The target is an HPF/RaiA family ribosome-associated protein from Actinomycetes: MTALTEPTELSTPFTADDIALGGGYTQADRPLLADTLRQVTNRLARLSAPVEAEVSIKDRGSADTKTTLEVWVHGLPRMVATSSLADERAALNEVSAALVAQLNEASERREPMNNRQRRDTIRTS

The starting binder is a nanobody: QVQLVESGGGLVQAGGSLRLSCAASGFTVGGMLAAWYRQAPGKEREWVAAITRLLGSTRYADSVKGRFTISRDNAKNTVYLQMNSLKPEDTAVYYCNVMDPAGPYFSGDYWGQGTQVTVSA

Computed backbone of the complex, before any changes:
Amino acid sequence: MTALTEPTELSTPFTADDIALGGGYTQADRPLLADTLRQVTNRLARLSAPVEAEVSIKDRGSADTKTTLEVWVHGLPRMVATSSLADERAALNEVSAALVAQLNEASERREPMNNRQRRDTIRTS
Amino acid sequence: QVQLVESGGGLVQAGGSLRLSCAASGFTVGGMLAAWYRQAPGKEREWVAAITRLLGSTRYADSVKGRFTISRDNAKNTVYLQMNSLKPEDTAVYYCNVMDPAGPYFSGDYWGQGTQVTVSA
Repeated sequence: MTALTEPTELSTPFTADDIALGGGYTQADRPLLADTLRQVTNRLARLSAPVEAEVSIKDRGSADTKTTLEVWVHGLPRMVATSSLADERAALNEVSAALVAQLNEASERREPMNNRQRRDTIRTS
Repeated sequence: QVQLVESGGGLVQAGGSLRLSCAASGFTVGGMLAAWYRQAPGKEREWVAAITRLLGSTRYADSVKGRFTISRDNAKNTVYLQMNSLKPEDTAVYYCNVMDPAGPYFSGDYWGQGTQVTVSA
């Protein structure tokens, strides 16, 4: 990479810059988020479906701190991971790993007809 | 009440361009995750492009990267797909989709009726 190249939104894979910043985070946190959320962003980049994601932190710096990562993938239920860890890097690593686990479970598990309903969804095979 | 209408499809020679439009009524597309899908005869419907509601970030299927561009015009309440350098493999019915991520299961998952794109050699 050279200093002359700027990425464009039109052709880039999913990265942490595509995660919306909810309350508690600012643009100054982007390096932290890029570093800690790498597992989940790498996993999301593999999806052949529309994706939106948002990360937020409530009561930052207090005993009641709560970190939340939300992910929307077309064809899947909304996925949410939270962490109450006070260490911010540990909390972000925890929600990233938890979201990856939810994504892996959803992709391994087709939604069967459980006698309740059949849903038309977009498949990512 | 809620409606998406695609237009702009047609017959075009390979290497040509088309712009698809998806006009919405009954809701605002600026608050939605918007996407284009396509389905060729005998194949499953596949995702083509998406534009996010919060950041306006765009993503594309590998097969169309660099050739297709999704955009949104909130003043016209319309989502577009600019398709350049078209190939016969792009022949399909193209569907507009919008999804409201509010609530647990996206209470508004809306689809248009589709517009045919045919690319001849």

The site spans target strand residues E52, E54 and W72, loop residues including F14, A20, P50 and H74, and helical D18. The nanobody surrounds target P50 with L33, A35, Y37, W47 and A50. Its CDR2 meets target D18, A20 and E52, while CDR3 reaches target W72 and H74.

Numbering is sequential along each chain, and residues belong to the nanobody unless marked as the target's. All structures and outcomes are computed, and none has been checked by experiment. Each candidate is built on and compared with the baseline, the best design so far.

Problem: What does G56->K/T58->W/F106->W do to the starting design?

Solution: It ranks far worse. G56 and T58 in CDR2 only graze target E9, and F106 in CDR3 brushes target W72 and R78. All three grow, which may crowd the edge of the interface, but the candidate has no reliable pose to confirm this.

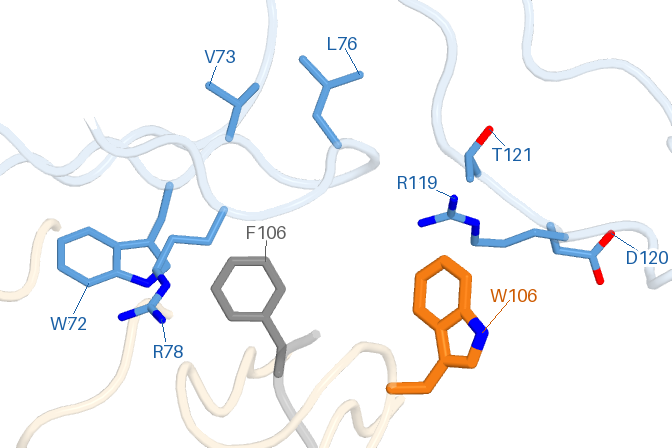
F106->W near target W72, L76 and R78, with the old side chain gray, the new one orange and target residues blue. The close-ups each come from a single predicted structure, whose polar contacts are dashed; the text counts only contacts that most of the models share.

Problem: How does P101->L/G108->K/D109->E fare?

Solution: The predicted effect is positive, and this becomes the baseline. In CDR3, L101 keeps proline's contact with target W72 and also reaches target E52, plausibly because leucine extends farther across the strands. E109 preserves the hydrogen bond to target H74, and position 108 still makes no lasting contact. No mutation can be credited alone.

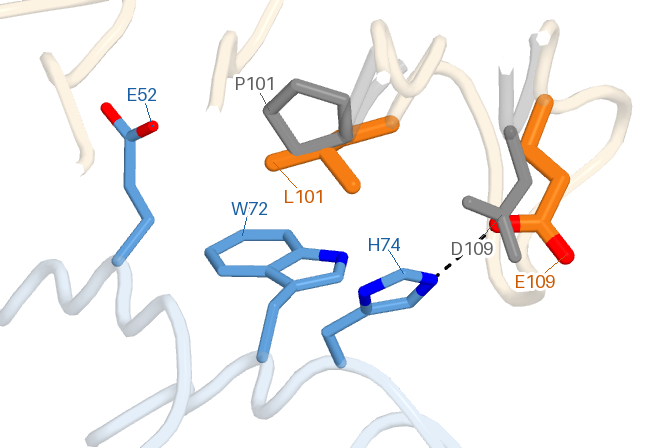
P101->L/D109->E beside target E52, W72 and H74.

Problem: What follows from A50->G/R53->M/L55->P in CDR2?

Solution: It is expected to reduce affinity sharply, and no dependable pose emerges. In the baseline, A50 rests on target P50, R53 on target E52, and L55 on target D18 and A20. Methionine removes a charge suited to this acidic patch, and proline may distort the loop.

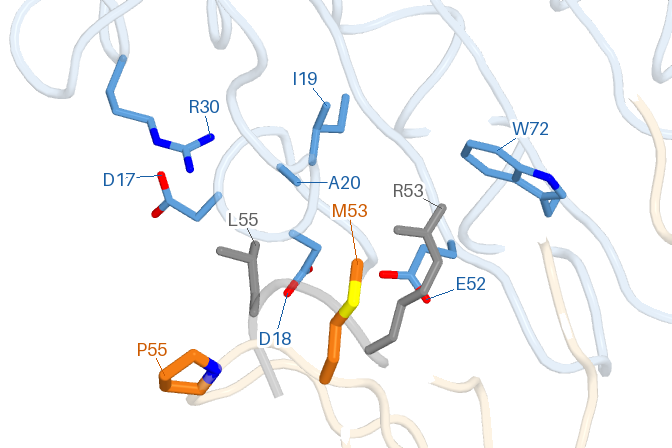
R53->M/L55->P with target D18, A20 and E52.

Problem: How does L33->S/T52->Y/M99->N compare?

Solution: It is far inferior by the score and cannot be placed with confidence. L33 in CDR1 and M99 in CDR3 both cover target P50, so polar replacements probably weaken its hydrophobic enclosure. Tyrosine may be too large where T52 meets target E52.

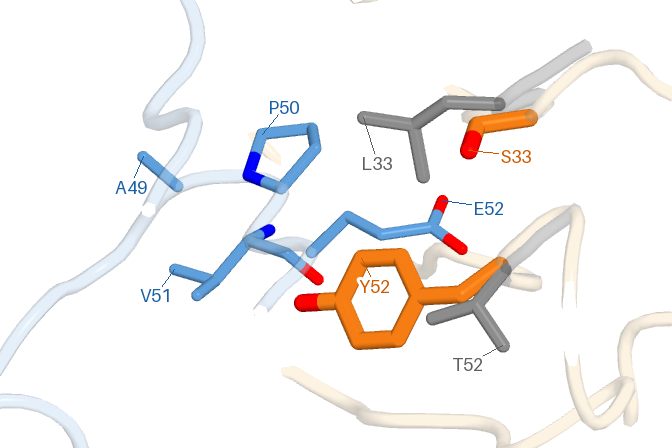
L33->S/T52->Y around target P50, V51 and E52.

Problem: What is the effect of L54->H/R59->I/L101->Y?

Solution: The predicted effect is strongly negative, leaving the pose uncertain. R59 in CDR2 lies against target F14 and hydrogen-bonds to the backbone of target L47 and A49, bonds an isoleucine side chain cannot make. Rings also replace the leucines touching target A20, E52 and W72.

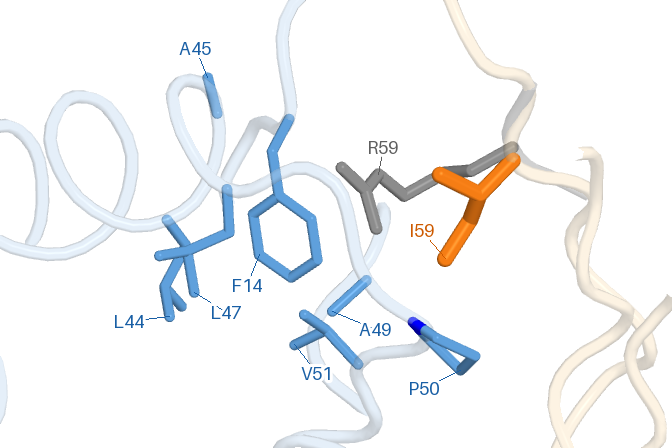
R59->I near target F14, L47 and A49.

Problem: Where does A35->P/R53->E/S57->N rank?

Solution: It ranks much worse. P35 still touches target P50, and N57 gains a hydrogen bond to target D18. E53 keeps the backbone bond to target E52 but stops packing against it, perhaps through charge repulsion. The nanobody shifts, and R59 trades its bonds to the target backbone for a salt bridge with target D18.

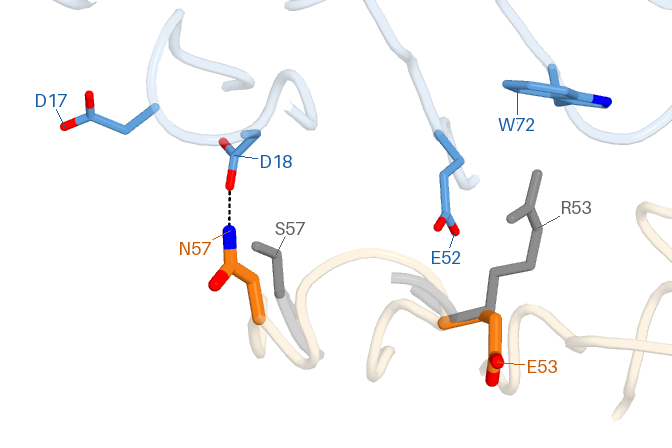
R53->E/S57->N beside target D18 and E52.

Problem: What happens with L33->Y/L54->G/L55->I?

Solution: Affinity is expected to drop steeply, and the candidate finds no convincing pose. Tyrosine may overfill the space L33 occupies beside target P50. Glycine removes the side chain covering target A20, while isoleucine changes the shape presented to target D18 and A20.

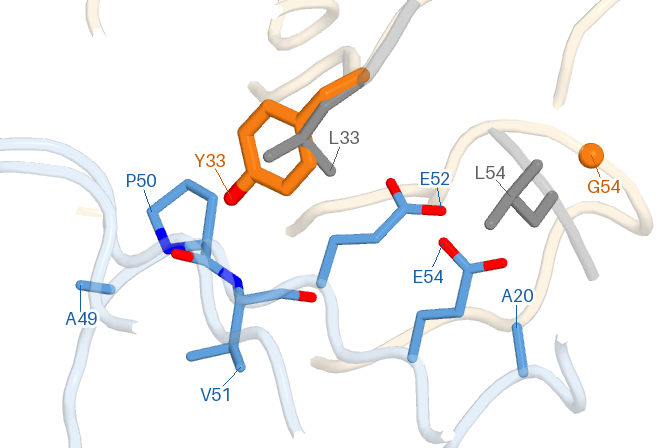
L33->Y/L54->G with target A20, P50 and E52.

Problem: How does R59->Y/N97->Y/E109->L perform?

Solution: By the score it is greatly inferior, with no trustworthy placement. It gives up the arginine that bonds to target L47 and A49. Near target H74, leucine cannot reproduce the hydrogen bond of E109, and a bulky ring replaces the lightly touching N97.

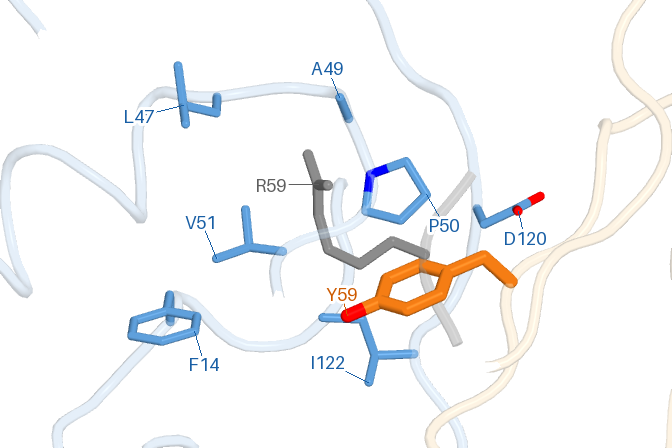
R59->Y among target F14, L47 and A49.

Problem: What comes of A34->N/R53->V/F106->Y?

Solution: This candidate ranks far worse. V53 retains the contacts with target E52, Y106 settles against target L76 and P77, and position 34 stays out of the interface. However, the pose moves, A35 leaves target P50, and R59 loses its bonds to target L47 and A49. These losses may outweigh the added packing.

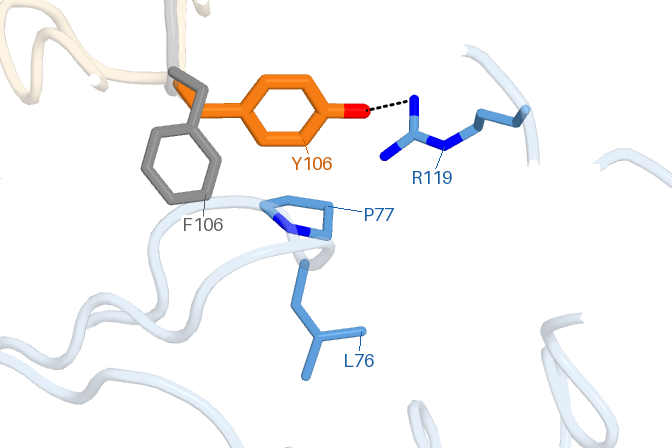
F106->Y next to target L76 and P77.

Problem: How does L33->I/R53->N/S57->D measure up?

Solution: It is expected to reduce affinity greatly, and its placement is unresolved. Isoleucine branches closer to the backbone than L33 and may fit target P50 less well. In CDR2, asparagine removes the positive charge beside target E52, while aspartate adds a negative one where S57 skims target D18. Both could disfavor the approach to this acidic surface.

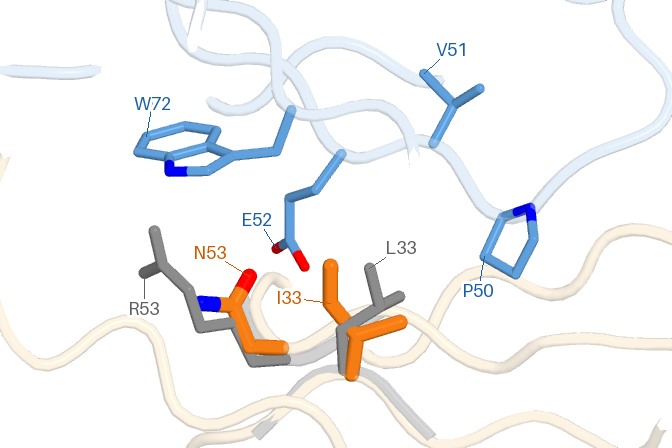
L33->I/R53->N with target P50, V51, E52 and W72.

Problem: What does L101->T/F106->Y/E109->R do in CDR3?

Solution: Its predicted effect is heavily negative. The shorter T101 touches target W72 but no longer target E52, and Y106 finds no steady partner. R109 bonds to the backbone of target L76, replacing the bond to target H74. The disturbance seems to reach CDR2, where R59 again loses its bonds to the target backbone.

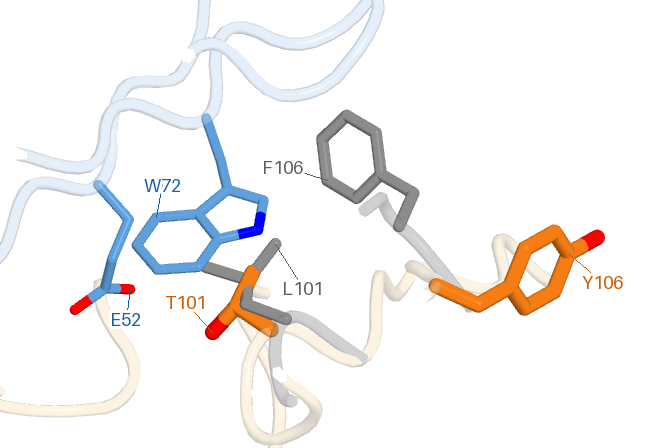
L101->T/F106->Y with target E52 and W72.

Problem: What is the outcome of A34->S/Y105->G/F106->Y?

Solution: It is superior by the score and takes over as the baseline. Y105 only grazes target R78, whereas G105 forms a backbone-to-backbone hydrogen bond with it. Y106 now lies along target G75, L76 and P77, and S34 remains outside the interface. Elsewhere, R53 gains a salt bridge with target E52, and L101 a backbone bond to target W72. Since F106->Y also appears in two much poorer candidates, its value probably depends on context, and the flexible glycine may let CDR3 settle closer.

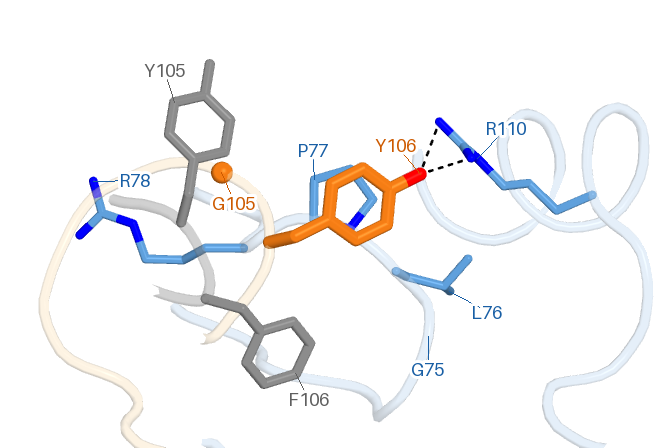
Y105->G/F106->Y along target G75, L76, P77 and R78.

Problem: Where does R53->I/L101->Y/Y106->G stand?

Solution: It ranks far below the baseline and yields no reliable pose. Isoleucine cannot keep the salt bridge from R53 to target E52, and glycine removes the ring that covers target G75, L76 and P77. Tyrosine may also be too bulky where L101 meets target E52 and W72.

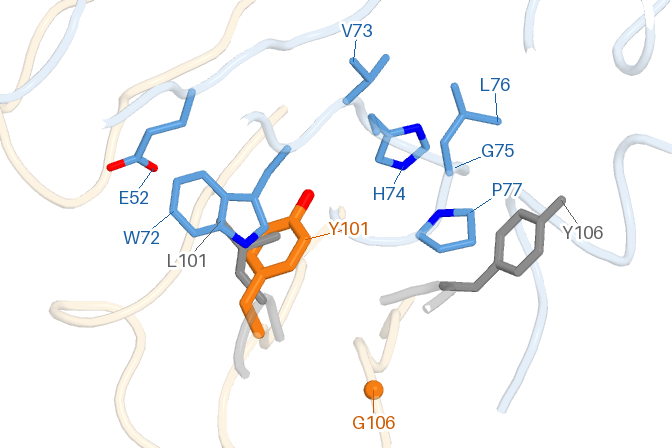
L101->Y/Y106->G near target E52, W72, L76 and P77.

Problem: What results from T52->R/L101->Y/G105->S?

Solution: A large loss of affinity is expected, and the pose is doubtful. T52 and L101 both touch target E52, so enlarging both may crowd it, even though arginine offers a complementary charge. Serine could also restrict the backbone shape that lets G105 bond to target R78.

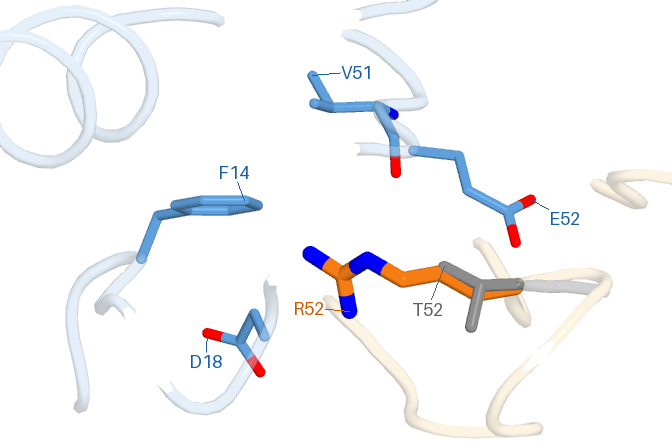
T52->R among target F14, D18, V51 and E52.

Problem: How does L54->K/P104->E/S107->P turn out?

Solution: It is expected to enhance affinity and becomes the baseline. In CDR2, K54 keeps leucine's contact with target A20 and its backbone bond to target E52, and adds a salt bridge with target E54. Lysine seems to suit this spot by combining a nonpolar stem with a charged tip. R53 now also pairs with target E54, and L33 reaches target V51. In CDR3, positions 104 and 107 only brush the target before and after, so K54 is the likeliest contributor, though it is not tested alone.

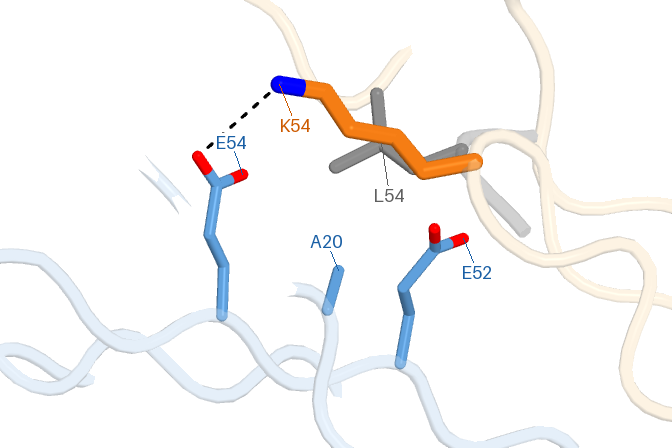
L54->K beside target A20, E52 and E54.

Problem: What is the result of L33->G/L101->E/G105->P?

Solution: The candidate is far inferior by the score, with no credible pose. Glycine strips away the side chain spanning target P50, V51 and E52. Glutamate puts a like charge next to target E52, and proline stiffens the backbone that bonds to target R78 while removing its amide hydrogen. Any of these could be responsible.

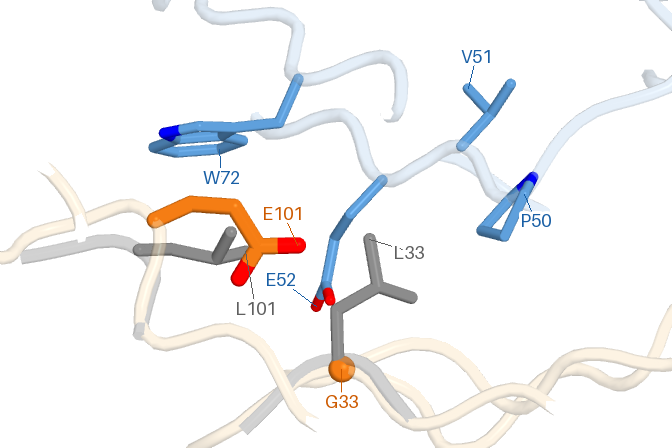
L33->G/L101->E around target P50, V51, E52 and W72.

Problem: How does K54->Y/R59->Y/Y106->W compare with the baseline?

Solution: It ranks much worse. Y54 only grazes target E52, losing lysine's backbone bond, its salt bridge with target E54 and its contact with target A20. Y59 rests against target P13, F14 and V51 and bonds to the backbone of target V51 instead of target L47 and A49. W106 keeps the same partners as tyrosine. The losses at 54 seem the best explanation, although the altered anchor at 59 may contribute.

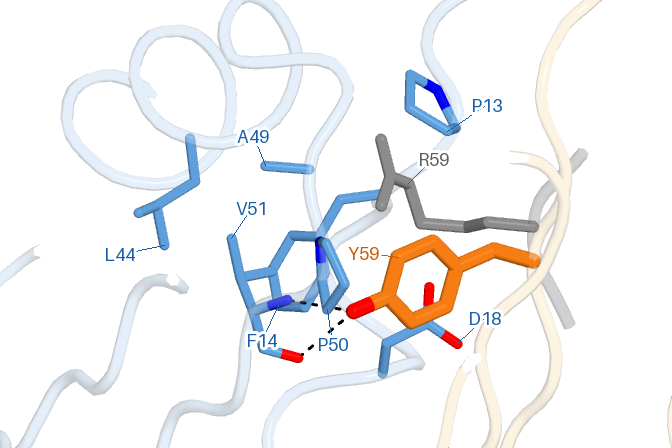
R59->Y among target P13, F14, A49 and V51.

Problem: What effect does L55->M/G105->V/E109->Q have?

Solution: The predicted effect is strongly negative. M55 keeps leucine's contact with target A20 but loses target D18. V105 still bonds to target R78, and Q109 to target H74. Packing thins elsewhere, as L33 leaves target V51, M99 leaves target P50 and Y106 leaves target G75. This suggests a looser fit, but only partly explains so large a drop.

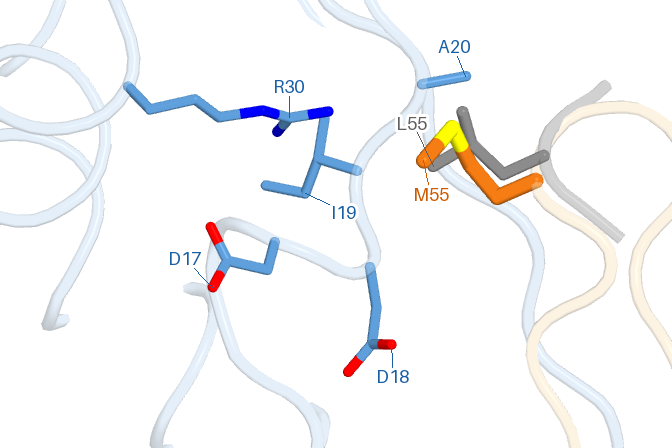
L55->M near target D18, I19 and A20.

The best design overall carries A34->S/L54->K/P101->L/P104->E/Y105->G/F106->Y/S107->P/G108->K/D109->E. It ranks far better than the start, and its interface is predicted with confidence.

Its sequence is: QVQLVESGGGLVQAGGSLRLSCAASGFTVGGMLSAWYRQAPGKEREWVAAITRKLGSTRYADSVKGRFTISRDNAKNTVYLQMNSLKPEDTAVYYCNVMDLAGEGYPKEYWGQGTQVTVSA

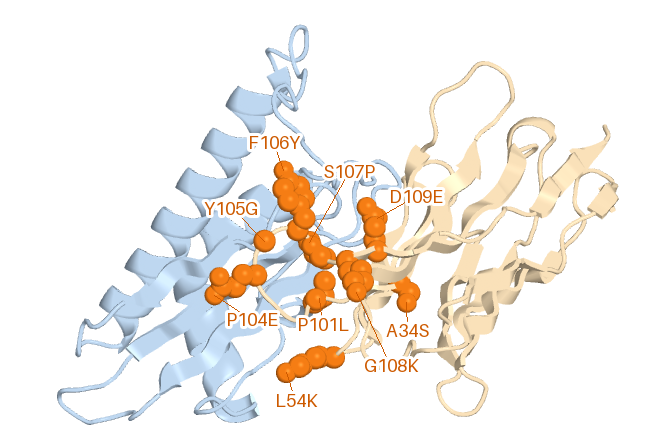
The final complex, with the target pale blue, the nanobody pale orange and the side chains that differ from the start as orange spheres.

Against this target, the predictions favor a snug, largely hydrophobic enclosure for target P50, built from L33, M99, the small A35 and A50, and the aromatic Y37 and W47. In CDR2 they favor long, positive side chains at 53 and 54 for target E52 and E54, a compact T52, and leucine at 55 over target D18 and A20. Arginine at 59 appears to anchor the pose through the backbone of target L47 and A49.

In CDR3, they favor leucine at 101 across target E52 and W72, glycine at 105 for a close approach to target R78, tyrosine at 106 along target G75 to P77, and an acidic residue at 109 bonding to target H74. They disfavor candidates that thin the packing around target P50, bring negative charge toward target D18 or E52, put bulky rings at 33, 52, 54 or 101, or break the bonds from R59 to the target backbone. Because every candidate changes several residues together, these preferences for single positions remain inferences.